# Designing an antibody Fv against a Streptomyces carrier domain

The target was a carrier domain-containing protein from an unclassified Streptomyces: MTTTVGREAIEKFVTDALAGLGVDREAITPGAMLDDLEVDSLDLLELCQSIKLELGIPVRPKDFDGLESIAEVLELCARKDGTA

The starting antibody Fv was: VH: EVQLQESGPSLVKPSQTLSLTCSVTGDSVKSHAWSWIRKFPGNKLEYMGYINLYGKTYYHPSLKSRISITRDTSKNQYYLQLNSVTTEDTATYYCARVQGDYWGQGTSVTVSS VL: DIVLTQSPATLSVTPGDSVSLSCRASQSVDLLLHWYQQKSHESPRLLIKYAKKRMSGIPSRFSGSGSGTDFTLSINSVETEDFGMYFCQQWYEWPFTFGGGTKLEIK

Here is the predicted structure of the unmutated complex.
């Protein structure tokens, strides 16, 4: 029995959420920098809350401090989910 | 357009179980997290709990021993059960999408013998 | 639980007046505060999310400001359809909580 969301589902959710905030879907790659995608702090806060409420992954706004790339967001989520 | 509609009894006797249904149209129940919120006489609102995309539930600590939120994705519905009700559970009950952007119209429930 | 204290409890104004409604949190909720309007016999309507982000379809006379513990909902030039109850709600930590509300009524 799996109690985790899993890395593939996390990536899909984050990609869909960023696209919903207006980010060009083709620009959403792991290496992409949040500043280059024009994701501001309010967008990131909204993403954080969506991950917590919808996926049940226990991320907090403070956990996003200092994150610069999509890959770092995905690694944070995977760590909090308990997924390697 | 996303629409939510509560249904269930308007009168429940003390010690019984309150059972409410939220019917969702224009969106899939399995695609979002869904909540139950109630408004007491005197305009006090309480966030009772919610169920997430994967069926995991979160309950207000004061209700945790007697609340249950479940869903049926094939019927596109989710449910509230509140056991062992008292007159203090008299309220208007709302279903809502967890973000707060869509609410049902509310259903008034009176707990009285 | 995080307590949200709204003030004033009642605000009596004439249409055209500009008003500010206060919500104060017992601890920081960052920007994770929502504002709702609820008119008589209606369900709550989300006006502002994340303290300052106006929802689609909400008139520009509504604006939100603040962060941390002090939040304000401003209505520039109140219209007759604006009268009703206003609630703030934090979703910083579970359980999520609401303020006691401010009633906006005609003078």
């Amino acid at each position: 029995m799996t109690t985790t969301v899993g890395r593939e589902a996390i990536e899909k959710f984050v990609t869909d959420a960023l696209a919903g905030l207006g980010v060009d879907r083709e620009a959403i790659t792991p290496g992409a920098m949040l500043d280059d995608l024009e994701v501001d702090s309010l967008d990131l806060l909204e993403l954080c809350q969506s991950i917590k409420l919808e996926l049940g992954i226990p991320v907090r706004p403070k956990d996003f401090d200092g994150l610069e790339s999509i890959a770092e967001v995905l690694e944070l989520c995977a760590r909090k989910d308990g997924t390697a | 357009e996303v629409q939510l509609q509560e249904s269930g009894p308007s009168l429940v006797k003390p010690s019984q179980t309150l059972s409410l249904t939220c019917s969702v149209t224009g969106d899939s129940v399995k695609s979002h997290a869904w909540s139950w919120i109630r408004k007491f006489p005197g305009n006090k609102l309480e966030y009772m709990g919610y169920i997430n995309l994967y069926g995991k539930t979160y309950y207000h600590p004061s209700l945790k021993s007697r609340i249950s939120i479940t869903r049926d994705t094939s019927k596109n519905q989710y449910y509230l059960q509140l056991n062992s009700v008292t007159t203090e559970d008299t309220a208007t009950y709302y279903c809502a999408r967890v973000q707060g952007d869509y609410w049902g119209q509310g259903t008034s429930v009176t707990v009285s013998s | 639980d995080i307590v949200l204290t709204q003030s004033p409890a009642t605000l009596s104004v004439t249409p055209g007046d500009s008003v500010s409604l206060s919500c104060r949190a017992s601890q920081s909720v960052d920007l994770l505060l929502h504002w709702y309007q609820q008119k008589s016999h209606e369900s709550p309507r989300l006006l502002i999310k994340y303290a300052k982000k106006r929802m689609s379809g909400i008139p520009s006379r509504f604006s939100g400001s603040g962060s941390g513990t002090d939040f304000t909902l401003s209505i520039n030039s109140v219209e007759t359809e604006d009268f009703g109850m206003y609630f703030c709600q934090q979703w910083y930590e579970w359980p999520f909580t609401f303020g006691g509300g401010t009633k906006l009524e005609i003078k």

Numbering runs sequentially along each chain. Binder residues always carry VH or VL, and all others belong to the target. Nothing was measured: every structure and outcome here came from computational prediction.

The site was mostly helical. At one end, VL covered L42, L45 and Q49 and formed salt bridges with E46. At the other, VH hydrogen-bonded to E54 and touched V5, F13 and L55. Between them, both chains gathered around L53.

## Round 1: VL L31->I and VL Y50->S

VL L31->I with VL Y50->S sharply reduced predicted binding, and the pair was dropped. VL L31 had touched L45, while the VL Y50 ring had covered L42, L45, E46 and Q49. Serine offers little of that surface, a plausible cause, but the variant had no reliable pose to inspect.

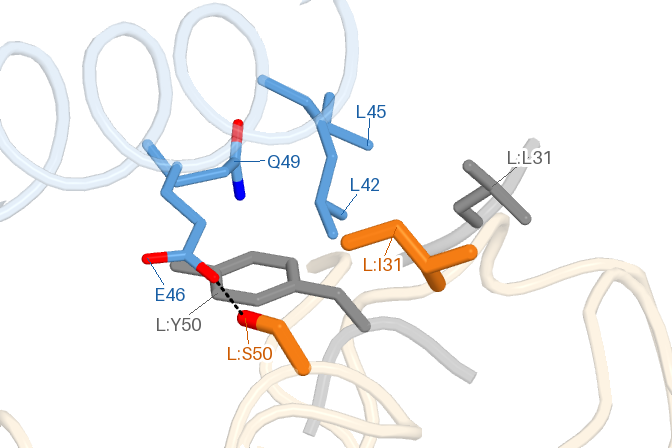
VL Y50->S and VL L31->I near L42, L45, E46 and Q49, with old side chains gray, new ones orange and target residues blue. Dashes in these pictures mark polar contacts in a single prediction; the text follows the consensus of the predictions, so the two can differ.

## Round 2: VH K56->D and VL K53->R

With VH K56->D and VL K53->R, the modelled interaction got stronger, giving a new best design so far. VL K53 had touched L42 and paired with E46; arginine's broad, charged tip added salt bridges to D40 and D43. Neither residue at VH 56 made steady contact, and VH Q99 switched its hydrogen bond from E54 to S50. Arginine suited the acidic patch, though either substitution could have contributed.

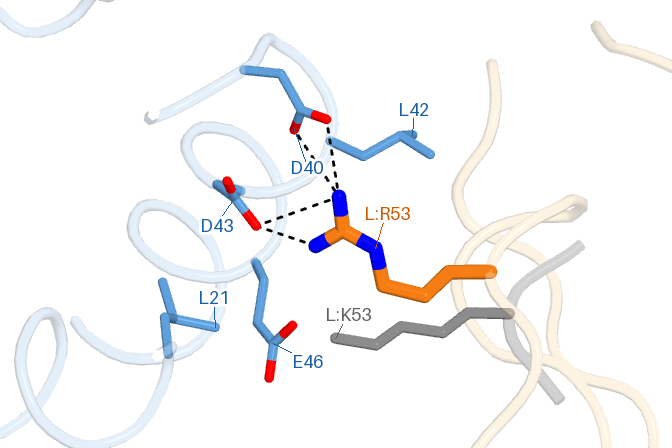
VL K53->R near D40, L42, D43 and E46.

## Round 3: VH Q99->I and VL R53->H

VH Q99->I plus VL R53->H was expected to hurt, and was set aside. Isoleucine lost the hydrogen bond to S50 without finding another steady contact. Histidine, shorter than arginine and mostly neutral, gave up the salt bridges and only grazed L42.

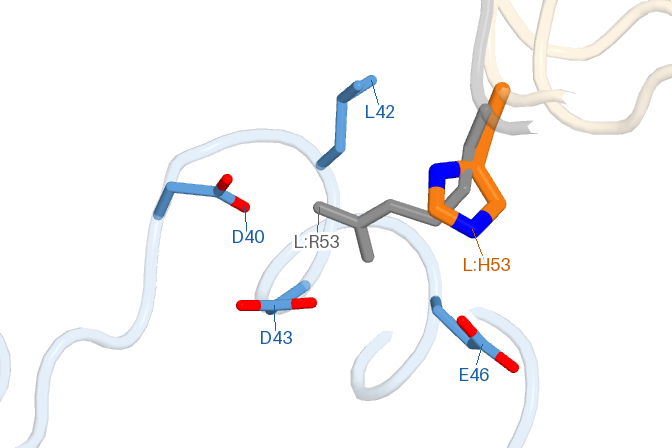
VL R53->H near D40, L42, D43 and E46.

## Round 4: VH D56->S

VH D56->S left predicted binding essentially unchanged. Neither side chain held a steady contact, so the negative charge seemed dispensable at this stage. Aspartate stayed.

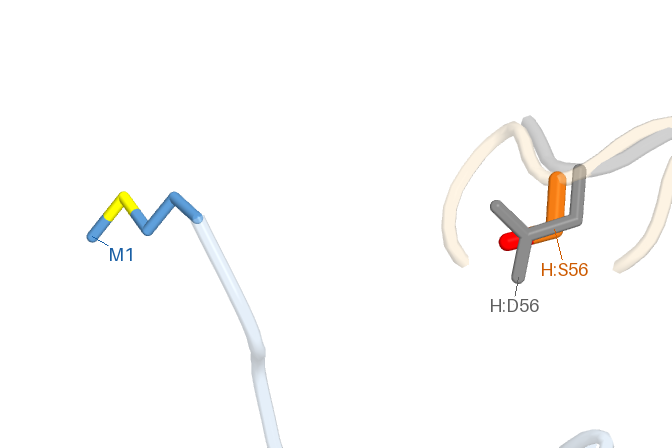
VH D56->S near M1.

## Round 5: VH Y54->P

VH Y54->P was predicted to stabilize the complex and was carried forward. Tyrosine had rested against V5 and L55; proline touched T3 and L55. Nearby, VH D56 now reached T2 and hydrogen-bonded to the T3 backbone. VH L53 gained L55 but lost its packing against E54, and VH Y50 lost L53. The compact, rigid proline may have let CDR-H2 settle against the target's N-terminus.

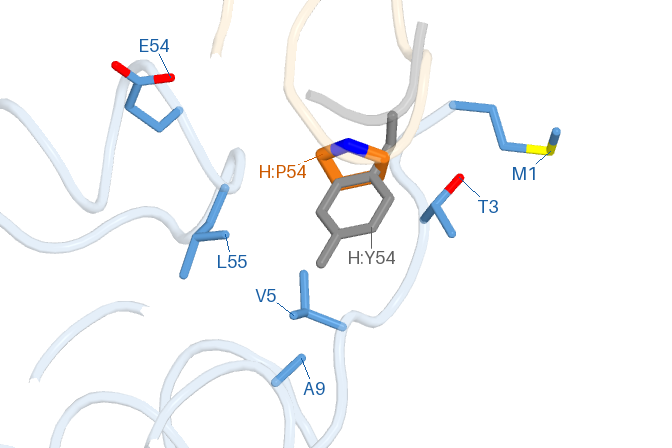
VH Y54->P near T3, V5 and L55.

## Round 6: VH L53->I and VH Q99->F

Predicted binding improved with VH L53->I and VH Q99->F, and this became the best design so far. Isoleucine kept leucine's backbone hydrogen bond to E54 and contact with L55, adding packing against F13 and E54. Phenylalanine traded glutamine's hydrogen bond to S50 for a broad face across Q49, S50 and L53. VH H32 and VH N52 also engaged E54, and VH Y50 regained L53. Fuller packing probably helped, but the credit could not be divided.

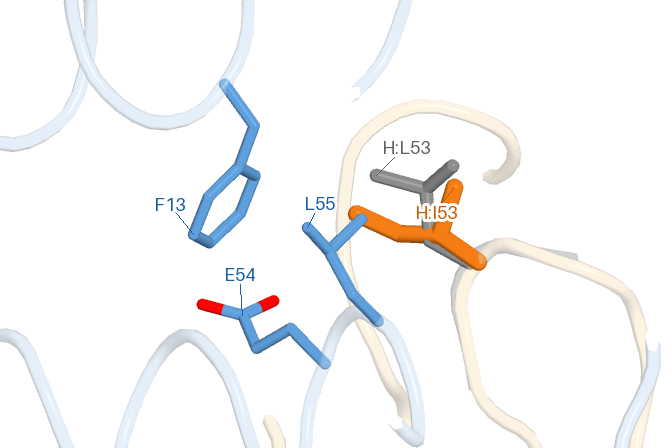
VH L53->I near F13, E54 and L55.

## Round 7: VH P54->Y

The reversal VH P54->Y weakened the modelled interaction, so proline stayed. Tyrosine exchanged T3 for V5, while three neighbors lost packing: VH N52 against E54, VH I53 against L55 and VH D56 against T2. That supported the idea that proline positioned the whole loop.

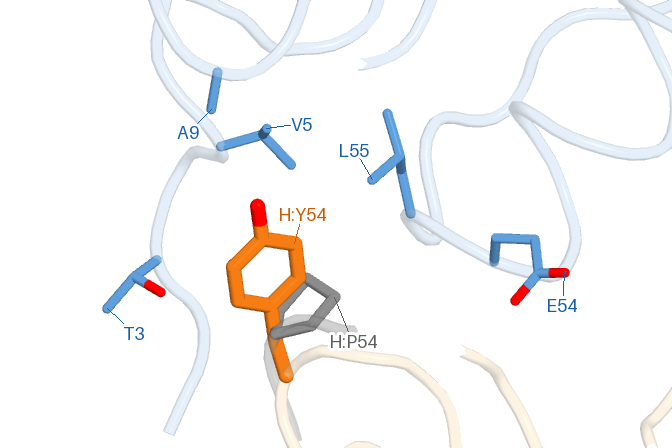
VH P54->Y near T3, V5 and L55.

## Round 8: VH N52->T and VH V98->N

Together, VH N52->T and VH V98->N were predicted to destabilize the complex and were discarded. Threonine largely lost asparagine's contact with E54. At VH 98, asparagine kept E54 but lost L53, a nonpolar partner better suited to valine. The hydrogen bond from VH H32 to E54 also disappeared.

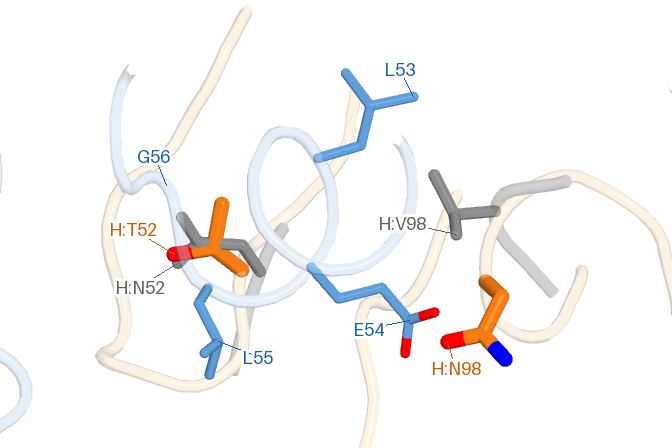
VH N52->T and VH V98->N near L53 and E54.

## Round 9: VH Y50->R and VL Y50->R

VH Y50->R with VL Y50->R made the modelled interaction much weaker, and both tyrosines stayed. VH R50 scarcely reached L53, which tyrosine had covered. VL R50 formed a salt bridge with E46 and kept L45, but lost L42 and Q49. One new charge pair apparently could not replace two aromatic surfaces.

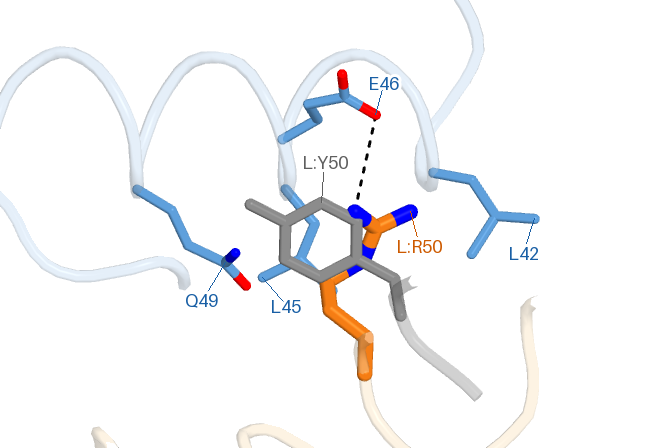
VL Y50->R near L42, L45, E46 and Q49.

## Round 10: VH F99->L and VL L32->A

Predicted binding fell with VH F99->L and VL L32->A, so neither was kept. Leucine only brushed S50, L53 and E54, where phenylalanine had lain across Q49, S50 and L53. Alanine lost the contacts of VL L32 with L45 and Q49. Both smaller side chains probably left the helix less covered.

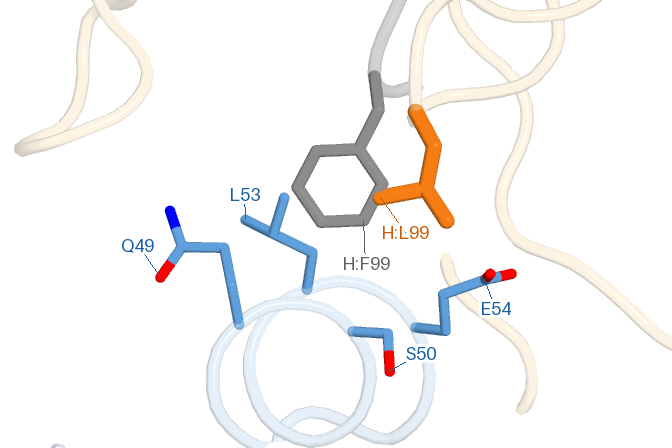
VH F99->L near Q49, S50, L53 and E54.

## Round 11: VL Y50->N and VL R53->V

VL Y50->N and VL R53->V made little difference to predicted binding and were not adopted. Asparagine kept L42 and hydrogen-bonded to E46, but lost L45 and Q49. Valine gave up the salt bridges to D40 and D43. New contacts, including VH F99 with E46 and VL L31 with L42, may have compensated, although others were lost.

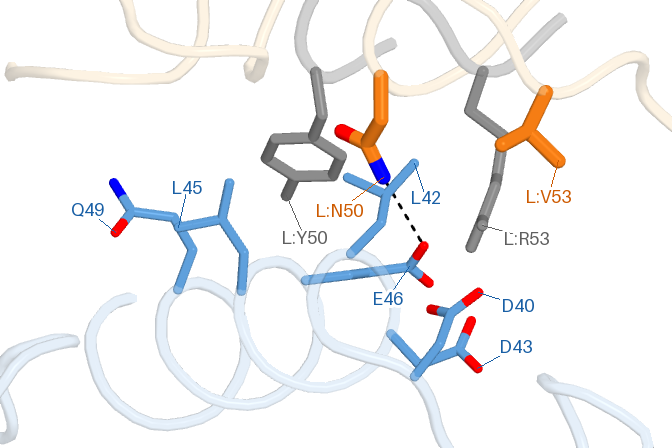
VL Y50->N and VL R53->V near D40, L42, D43 and E46.

## Round 12: VH I53->T and VH F99->Y

The combination of VH I53->T and VH F99->Y was expected to hurt and went no further. Both new hydroxyl-bearing residues added hydrogen bonds to E54, but threonine lost F13 and L55, and tyrosine lost Q49. VH Y50 and VH V98 also lost some packing. The polar gains seemingly did not cover those losses.

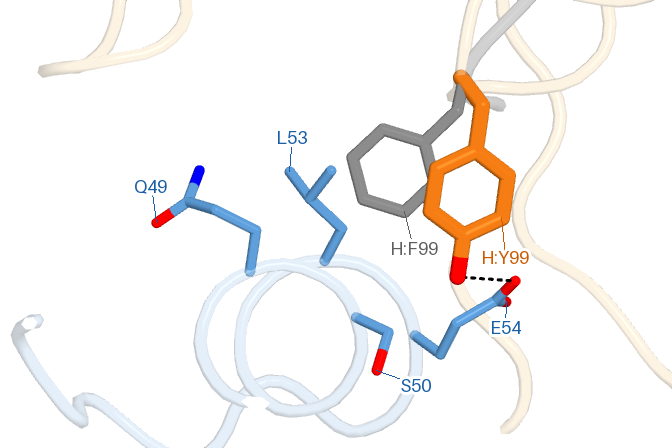
VH F99->Y near Q49, S50, L53 and E54.

## Round 13: VL L31->I

Alone, VL L31->I had no clear effect on predicted binding, and leucine stayed. Both isomers touched L45. This made VL Y50->S the likelier cause of the drop in round 1, although the surrounding design had since changed.

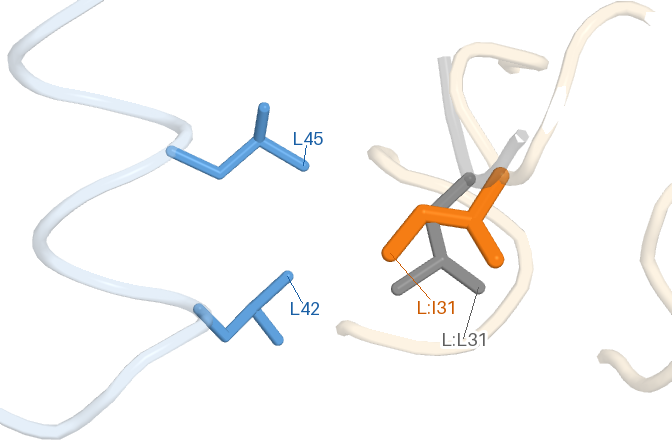
VL L31->I near L42 and L45.

## Round 14: VH N52->S

The modelled interaction held steady with VH N52->S, which was not retained. Serine mostly lost asparagine's contact with E54, while VH F99 gained one there. That asparagine contact looked dispensable, shifting suspicion for round 8 toward VH V98->N, though serine is not threonine.

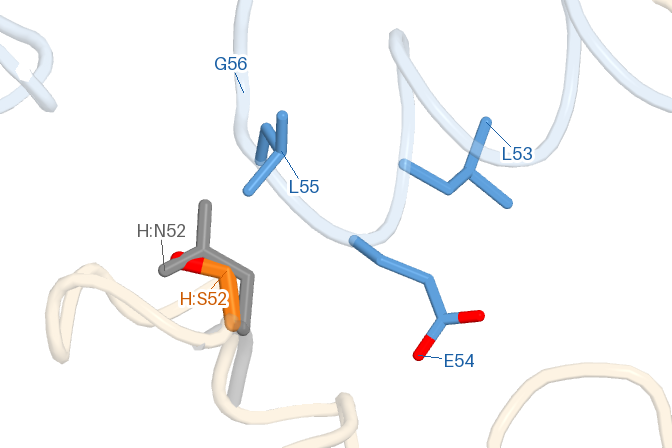
VH N52->S near L53 and E54.

## Round 15: VH A33->L and VH F99->W

VH A33->L with VH F99->W was predicted to destabilize the complex severely, and was dropped. Alanine had sat against E54, hydrogen-bonding through its backbone, with phenylalanine over neighboring L53. Larger side chains may have crowded this spot, but the pose was too uncertain to tell.

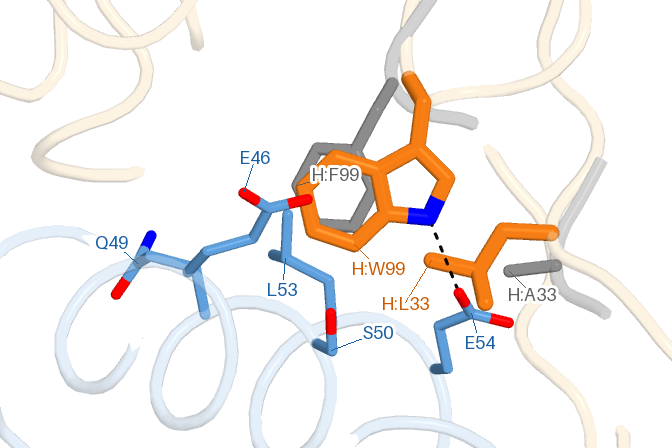
VH A33->L and VH F99->W near Q49, S50, L53 and E54.

## Round 16: VH V98->I

Predicted binding was about the same with VH V98->I, so valine remained. Both touched L53 and E54, suggesting room for an extra carbon but no reward for it.

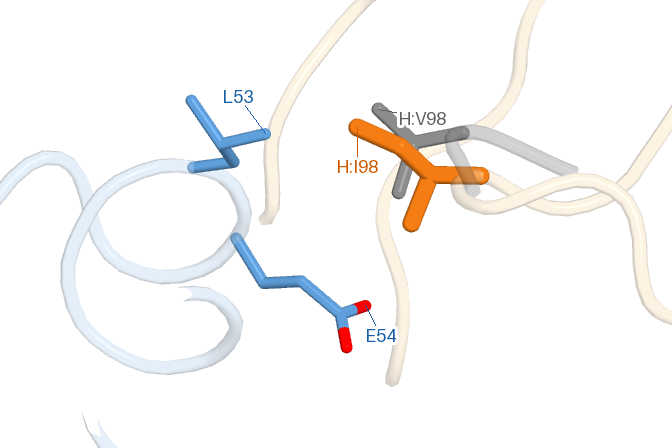
VH V98->I near L53 and E54.

## Round 17: VH V98->M and VL R53->M

VH V98->M and VL R53->M were expected neither to help nor to hurt, and were left out. VH M98 preserved valine's contacts with L53 and E54. VL M53 kept L42 but lost the salt bridges to D40 and D43, which, as in round 11, appeared nonessential.

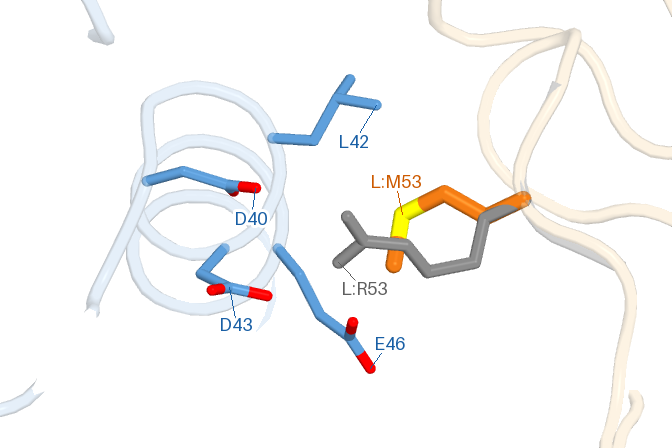
VL R53->M near D40, L42, D43 and E46.

## Round 18: VL F96->Y

With VL F96->Y, predicted binding hardly moved, and phenylalanine stayed. Either ring rested against L53, and the added hydroxyl found no new partner.

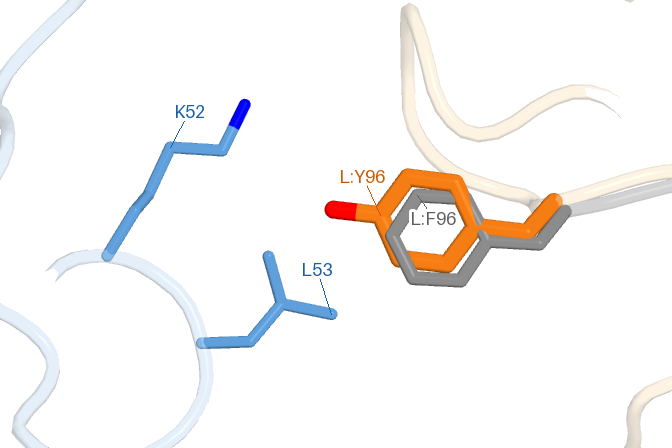
VL F96->Y near K52 and L53.

## The final design

The best design overall came from round 6 and carried VH L53->I, VH Y54->P, VH K56->D, VH Q99->F and VL K53->R. Its interface was confidently modelled, and predicted binding was greatly improved over the start.

Its sequence was: VH: EVQLQESGPSLVKPSQTLSLTCSVTGDSVKSHAWSWIRKFPGNKLEYMGYINIPGDTYYHPSLKSRISITRDTSKNQYYLQLNSVTTEDTATYYCARVFGDYWGQGTSVTVSS VL: DIVLTQSPATLSVTPGDSVSLSCRASQSVDLLLHWYQQKSHESPRLLIKYAKRRMSGIPSRFSGSGSGTDFTLSINSVETEDFGMYFCQQWYEWPFTFGGGTKLEIK

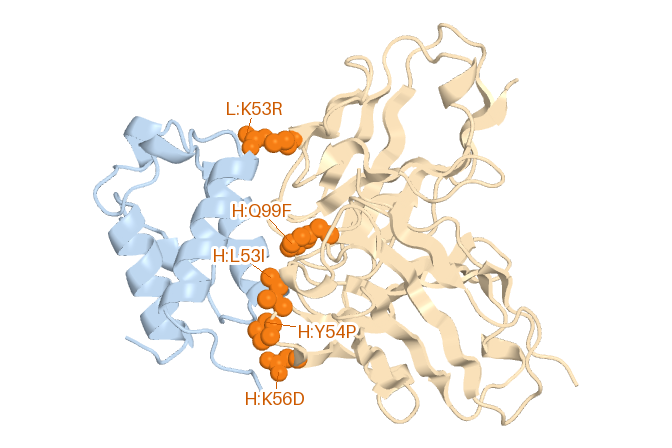
The final complex, with the target pale blue, the binder pale orange and side chains that differ from the start as orange spheres.

## What this target wants from a binder

The predictions favored a nonpolar enclosure around L53, built from aromatics at VH 50, VH 99, VL 91 and VL 96, plus valine, isoleucine or methionine at VH 98. Beside it, E54 was held by VH H32 and the backbones of VH A33 and VH I53, with that isoleucine also covering F13 and L55. Proline at VH 54 was the best-supported single choice, beating tyrosine in both directions.

Along L42 to Q49, the models favored aliphatic residues at VL 31 and VL 32 and tyrosine at VL 50, although asparagine was tolerated there in one pairing. Arginine at VL 53 suited the acidic patch without being required.

The predictions argued against added bulk at VH 33 and VH 99 together, shrinking the side chains over the helix to leave it uncovered, and trading central nonpolar packing for charges or hydrogen bonds. Those warnings came from paired substitutions, so they apply most firmly to the combinations tried.